Side-chain choices for a minibinder against YafP

This site on YafP, a putative bacterial N-acetyltransferase, sets a cluster of acidic side chains beside a stretch of beta strand lined with mostly small residues. The chemical problem is that carboxylates and exposed backbone are already comfortable in water, so a binder has to compensate for the water it displaces from them.

The target sequence is: MIIREYSENDWARLCEIHDLARLDELRGASLEDAFIPLEIAAKNEDLFDYHLLVAEDNDQVVGFIAHDDEEIAWLYVDPTAYRRGVGKALVNAVIGSPARTFAIEVLKGNITALKFYQSVGFIETGIASGRMPGNEKFHVTVHTLDNAKSN

The starting design, a helical minibinder of 73 residues, is: MSYEERRESARLTRIIYHTLEEIKPLLPEEEYEAVAEEVAGFKAYWKRRGEPPTLEALEEMAEMLRRILEAAQ

This is the structural model for those sequences.
């Protein structure tokens, strides 16, 4: 498995991954009606203002991560590639060695994601509630986490 | 801080670092280092307080950098 920089040729594959994995995420929070395809969500939430990495396994992109110097804002893994360490490989590539500190947000009700981030060194710091940016008719609550104490 | 405020804080922070990167090739090294030190001092101040910067503080820093960028272009 290779972690590498995003390239334009990956775009269609990122949309496929996001549009499946985001629905799983939203189901856990009972927010399926809030689904927006990546083609639209990327513009609404400035995806390309982040640094993007992709996970490639057997010449196929199976996940991606978007981050800046302070947060991991997007992490999606192809549902068919769950439990292969794709998410961990992506997060570890961002955190680096020696480990840098990042913040993340997890939708309340997404127990799988919460357990995943805790397993890679993130600790809950609180909760936040409000309207979903770019989709403001939906109210969300998120867990906030960081890995500062694990560094 | 509300979720909306957290997202706006994150956006302003990205603007600050992106603007600082845009300034770098436009200024002599010594002048750039002074600007970068202002941003580092801002970050250190809020870290010492144990609190995230307020939206007002982030807006002021972003505006300062924008003015520097405009003057250097």
């Amino acid at each position: 498995m290779i972690i590498r920089e995003y390239s334009e040729n990956d775009w269609a594959r990122l949309c496929e991954i996001h549009d499946l994995a985001r629905l799983d995420e939203l189901r856990g929070a009972s927010l399926e009606d809030a689904f927006i395809p990546l083609e639209i969500a990327a513009k609404n939430e400035d995806l390309f203002d982040y640094h993007l990495l992709v996970a490639e396994d057997n010449d196929q992109v199976v996940g991606f991560i978007a981050h800046d110097d302070e947060e991991i804002a997007w992490l999606y893994v192809d549902p068919t590639a769950y439990r292969r360490g794709v998410g961990k490989a992506l997060v570890n590539a961002v955190i680096g060695s020696p480990a840098r500190t990042f913040a993340i947000e997890v939708l309340k009700g997404n127990i799988t994601a919460l357990k995943f981030y805790q397993s890679v060194g993130f600790i809950e710091t609180g909760i936040a509630s409000g309207r979903m940016p770019g989709n403001e008719k939906f109210h969300v609550t998120v867990h906030t986490l960081d890995n500062a104490k694990s560094n | 801080m509300s979720y909306e405020e957290r997202r706006e804080s994150a956006r302003l922070t990205r603007i600050i670092y992106h603007t600082l990167e845009e300034i770098k090739p436009l200024l002599p090294e010594e002048e750039y280092e002074a600007v970068a030190e202002e941003v580092a001092g801002f970050k250190a101040y809020w870290k010492r307080r144990g609190e995230p910067p307020t939206l007002e503080a982030l807006e002021e820093m972003a505006e300062m950098l924008r003015r520097i960028l405009e003057a250097a272009q």

Every structure here, and every gain, loss or tie, is computed rather than measured. Each step mutates the template, meaning the best design so far, and mutations always refer to the binder.

Consider first Arg6Val/Arg14Phe, which is predicted to worsen binding. Both positions are on helix 1, where Arg6 forms a salt bridge with target Glu105, and Arg14 pairs with target Glu71 and hydrogen bonds to target Tyr50. The variant has no reliable docked structure. Hydrophobic replacements cannot supply those polar bonds, which probably explains the loss, though the blame cannot be divided between them.

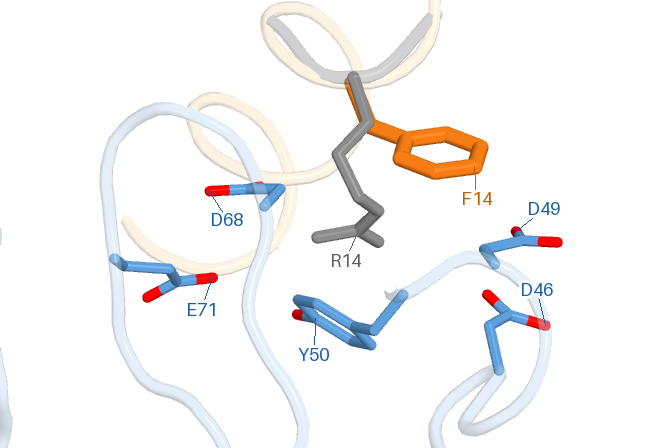
Arg14Phe is overlaid on the template's pose near target Asp46, Asp49, Tyr50, Asp68 and Glu71, with the old side chain gray, the new one orange and target residues blue. Only one of the repeated predictions is pictured each time, with dashes for its possible hydrogen bonds; only those that persist from model to model count as bonds in the text.

The Ser2Thr variant's engagement with the target is predicted to strengthen, and it becomes the template. Ser2, in the binder's opening loop, only grazes target Ser129. Threonine brushes target Ala128 as well, while binder Tyr3 loses its contact with that alanine. These small shifts do not really explain the gain.

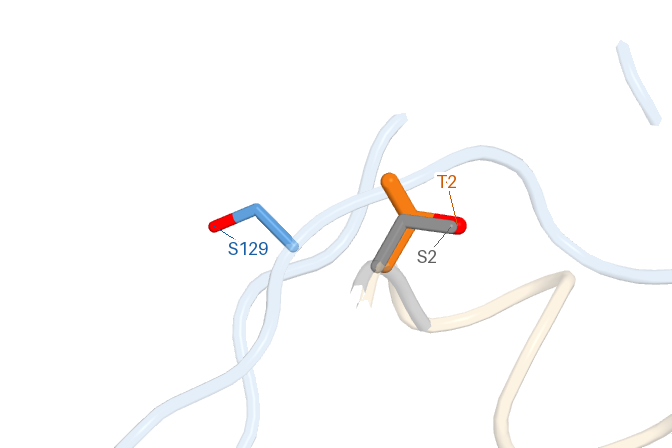
Ser2Thr is shown beside target Ser129.

Under Glu4Gln, predicted binding is far worse. Glu4, on helix 1, lies against target Gly130 and Arg131 and hydrogen bonds to the backbone of the latter. Glutamine is almost the same shape, yet the variant cannot be placed with confidence, so the negative charge is probably what suits this spot beside an arginine.

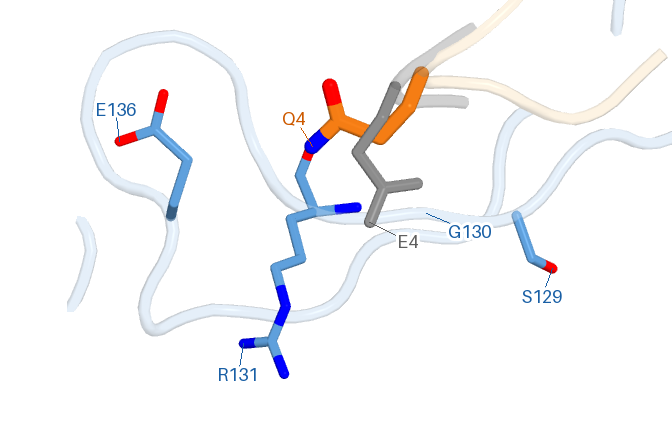
Glu4Gln is shown with target Ser129, Gly130, Arg131 and Glu136.

Consider Tyr3Leu/Arg14Lys, which is expected to weaken binding sharply. Tyr3, on helix 1, nestles among target Glu105, Ser129, Gly130, Pro133, Val140 and Val142, and its backbone bonds to that of Ser129. In this template binder Arg14 bridges target Asp46 and Glu71. No dependable complex emerges for the variant. Leucine lacks the broad ring and lysine offers fewer hydrogen bonds than arginine, so either could be responsible.

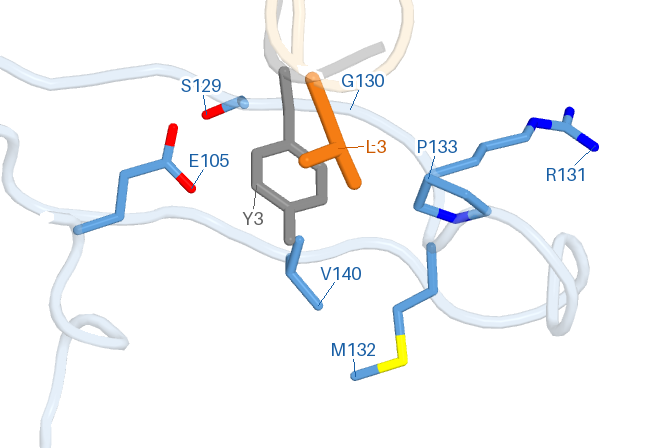
Tyr3Leu is overlaid on the template's pose among target Glu105, Ser129 through Pro133, and Val140.

The Arg6Leu variant's modelled engagement fades badly, leaving its position on the target uncertain. Besides pairing with target Glu105, the template's Arg6 rests against target Thr144. Leucine might imitate some of that packing, but it has nothing to offer a carboxylate, which suggests that the salt bridge matters.

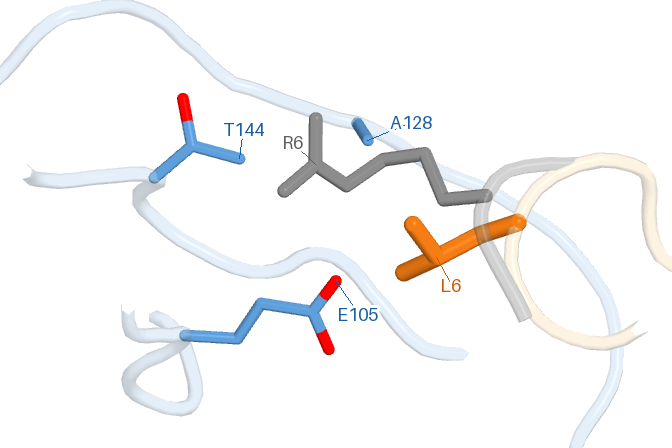
Arg6Leu is overlaid on the template's pose near target Glu105, Ala128 and Thr144.

Under Arg6Gly, computed binding is again far worse, with no trustworthy arrangement to inspect. Glycine removes the side chain that reaches target Glu105 and Thr144, and it also tends to loosen helices. Since helix-friendly leucine fails too, the simplest shared explanation is the missing charged group.

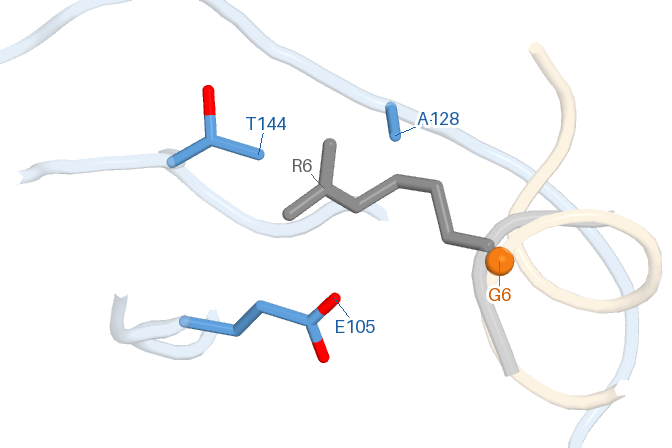
Arg6Gly is drawn in the template's pose with target Glu105, Ala128 and Thr144.

Consider Lys43Phe, which is predicted to cut binding severely. Lys43 reaches from helix 2 to form a salt bridge with target Glu70. The variant does not dock convincingly, presumably because a nonpolar ring leaves that acid without its positive partner.

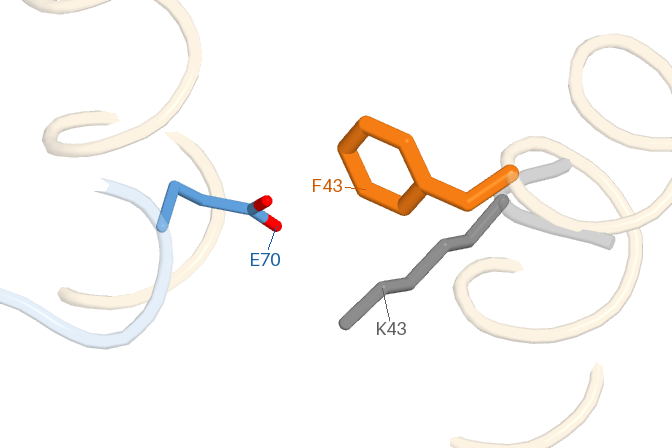
Lys43Phe is overlaid on the template's pose beside target Glu70.

The Lys43Tyr variant's engagement is also expected to fall steeply, and its placement is unresolved. Tyrosine could in principle donate a hydrogen bond to target Glu70, but a hydroxyl on a rigid ring appears to be no substitute for a flexible, charged side chain.

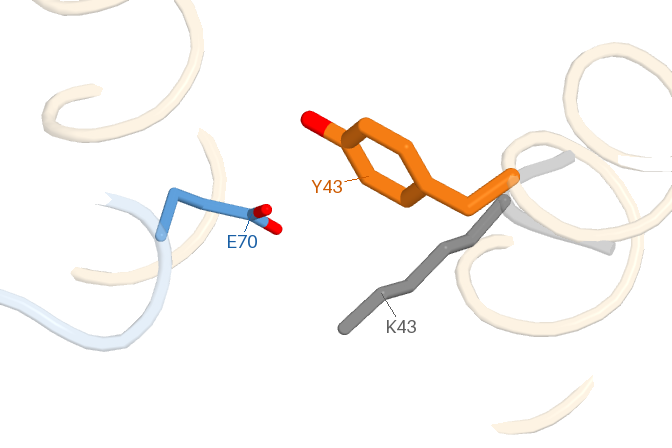
Lys43Tyr is drawn in the template's pose with target Glu70.

Under Thr13His, predicted binding is essentially unaffected, so the template keeps threonine. Either residue leans on target Glu70 from helix 1. With histidine, binder Arg14 gains contact with target Asp49 but loses its salt bridge to target Glu71, and binder Tyr17 loses a hydrogen bond to target Glu70. The rearrangement seems to bring no net benefit.

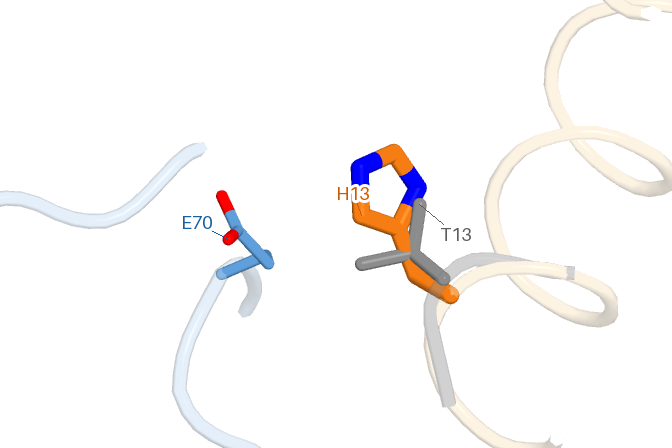
Thr13His is shown beside target Glu70.

Consider Glu51Arg/Met64Arg, which is predicted to leave binding about where it is and is not carried forward. Position 51 is in a binder loop and position 64 on helix 3, and neither makes lasting contact with the target before or after. Simply making the binder more positive does not seem to be enough, even opposite an acidic site.

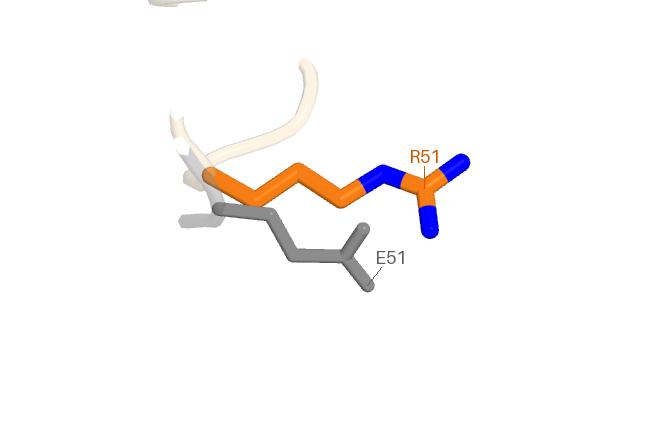
Glu51Arg is shown with no target residue close enough to draw.

The Lys43Phe/Thr54Ser variant's computed engagement drops drastically, and no clear binding mode remains. Binder Thr54 is a loop residue with no consistent target contact, whereas Lys43 supplies the salt bridge to target Glu70. Lys43Phe alone is enough for a loss of this kind, and the serine evidently does not rescue it.

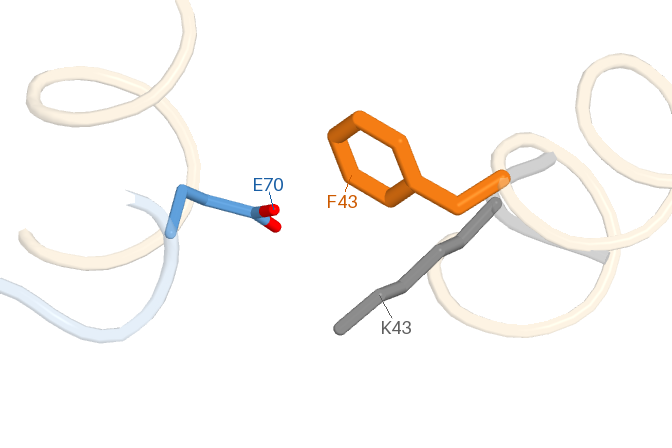
Lys43Phe from the double mutant is overlaid on the template's pose beside target Glu70.

Under Ala10Phe, modelled binding is better, and the mutation joins Thr2 in the template. Ala10, on helix 1, scarcely reaches target Glu71, while phenylalanine lies against target Glu70, Glu71 and Ala103. Nearby, binder Tyr3 gains a hydrogen bond to target Glu105 and recovers its contact with target Ala128, and binder Arg6 now packs against that same glutamate. The ring probably fills spare room over the alanine and the carbon stems of the glutamates, since even acidic residues offer some nonpolar surface. The hydrogen bond from binder Tyr17 to target Glu70 is lost along the way.

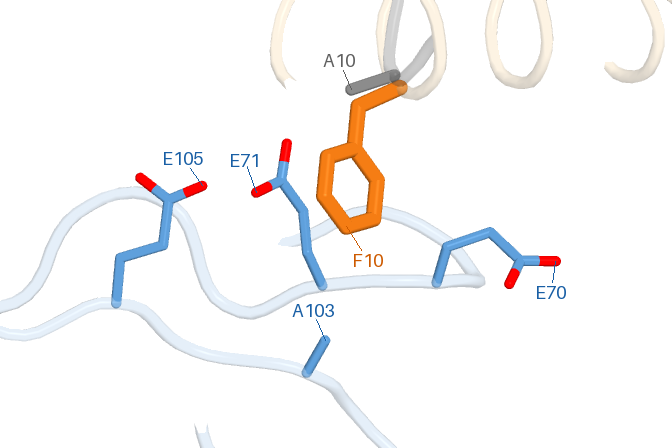
Ala10Phe is shown with target Glu70, Glu71, Ala103 and Glu105.

Consider Tyr3Thr, which is expected to worsen binding greatly. The template's Tyr3 now hydrogen bonds to target Glu105 while covering the target patch formed by Ala128, Ser129, Gly130, Pro133, Val140 and Val142. The variant yields no credible complex. Threonine keeps a hydroxyl but is probably much too short to span that surface.

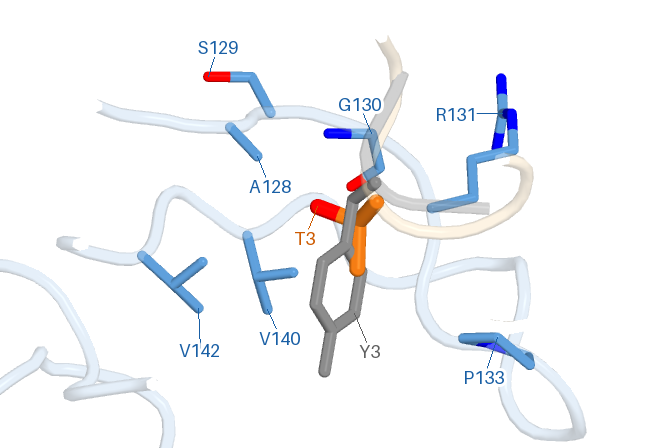
Tyr3Thr is overlaid on the template's pose among target Ala128 through Arg131, Pro133, Val140 and Val142.

The Lys43Arg variant's engagement is predicted to remain steady, and lysine stays in the template. Arginine preserves the salt bridge to target Glu70. Set against the aromatic replacements, this suggests that the position needs a positive charge and is flexible about which residue supplies it.

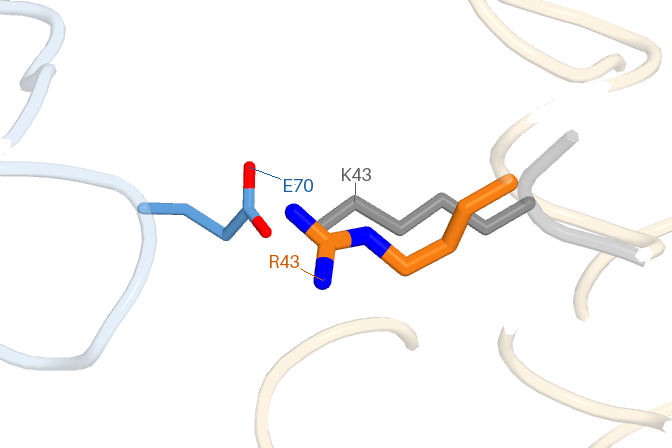
Lys43Arg is shown beside target Glu70.

Under His18Ile, computed binding is far worse, and the binder's placement becomes unreliable. His18, on helix 1, sits against target Asp49. A branched hydrocarbon is plausibly a poorer neighbor for that acid than a polar ring, although so modest a contact does not fully explain the size of the loss.

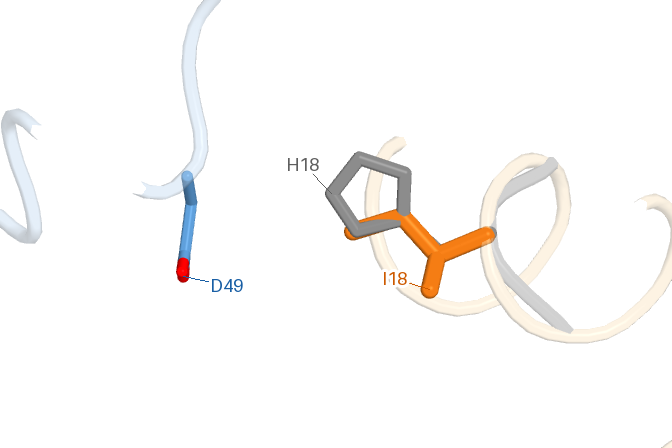
His18Ile is drawn in the template's pose with target Asp49.

Consider Glu21Arg/Met64Arg, which is predicted to improve binding, so both mutations enter the template. Glu21, on helix 1, has no regular partner on the target, but arginine there forms a salt bridge with target Asp69. Binder Tyr17 also settles against that aspartate and regains its hydrogen bond to target Glu70, while binder Phe10 loses touch with that glutamate. Arg64 still makes no lasting target contact. Swapping an acid for a base near the acidic loop is the natural explanation, but no step tests Glu21Arg alone, so the gain belongs to the pair.

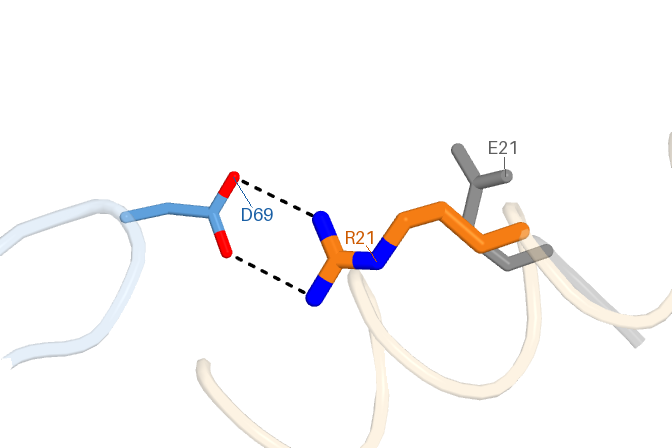
Glu21Arg is shown beside target Asp69.

The Arg14Tyr/Lys43Arg variant's modelled engagement falls away sharply, with no well-defined complex. The template's Arg14 lies against target Asp49, Tyr50 and Asp68, hydrogen bonds to that tyrosine, and forms salt bridges with target Asp68 and Glu71. Because Lys43Arg alone keeps its bridge to target Glu70 and is neutral on the previous template, suspicion falls on Arg14Tyr, which takes a positive charge out of a cluster of acids.

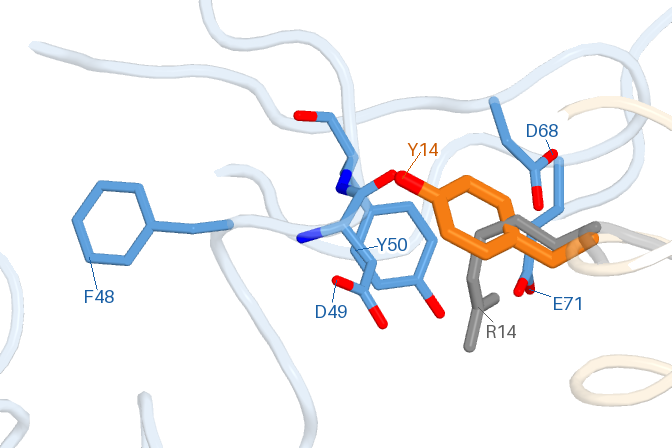
Arg14Tyr is overlaid on the template's pose among target Phe48, Asp49, Tyr50, Asp68 and Glu71.

Under Glu4Asp, predicted binding is about the same, and the template keeps glutamate. The shorter acid gives up contact with target Gly130, but it still touches target Arg131, keeps the hydrogen bond to its backbone and adds a salt bridge to its side chain. Together with the glutamine result, this suggests that charge matters more than length at binder position 4.

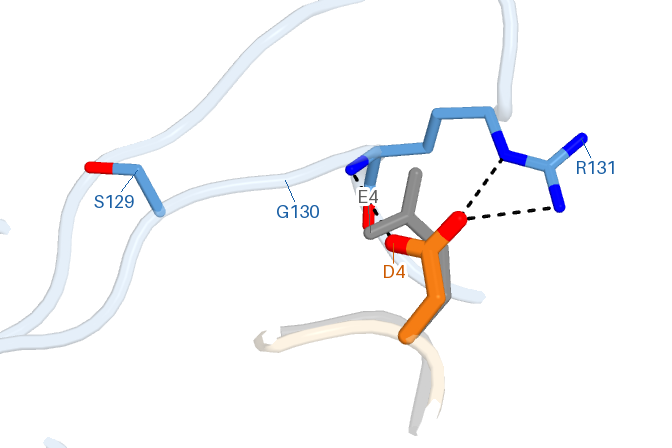
Glu4Asp is shown with target Ser129, Gly130 and Arg131.

The best design overall carries Ser2Thr/Ala10Phe/Glu21Arg/Met64Arg. It is predicted to bind far better than the starting design, and its interface is modelled with confidence.

Its sequence is: MTYEERRESFRLTRIIYHTLREIKPLLPEEEYEAVAEEVAGFKAYWKRRGEPPTLEALEEMAERLRRILEAAQ

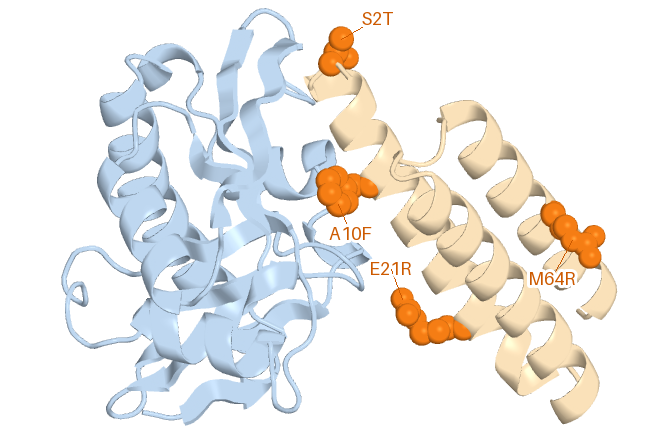
The whole final complex is shown with the target pale blue, the binder pale orange and the side chains that differ from the start as orange spheres.

The predictions favor a binder whose first helix carries most of the interface. At the strand side of the site, they favor tyrosine at binder position 3 to cover the target's small residues, and an acid at position 4 beside target Arg131. Threonine is preferred to serine at binder position 2, for unclear reasons, and phenylalanine to alanine at position 10, where it reaches target Ala103.

Opposite the acids, they favor positive charges with specific partners: binder Arg6 at target Glu105, binder Arg14 at target Asp68 and Glu71, and lysine or arginine at binder position 43 for target Glu70. Binder Arg21, introduced together with Arg64, extends that pattern to target Asp69. Binder Arg7, bridging target Glu71 and Glu105, and binder Tyr17 also belong to the interface, though neither is varied. On the binder, position 13 accepts threonine or histidine, and position 18 does much better with histidine than isoleucine. The changes to avoid are shrinking Tyr3, neutralizing Glu4, and trading the salt-bridging bases for uncharged side chains, while positive charge added away from the interface shows no predicted benefit by itself.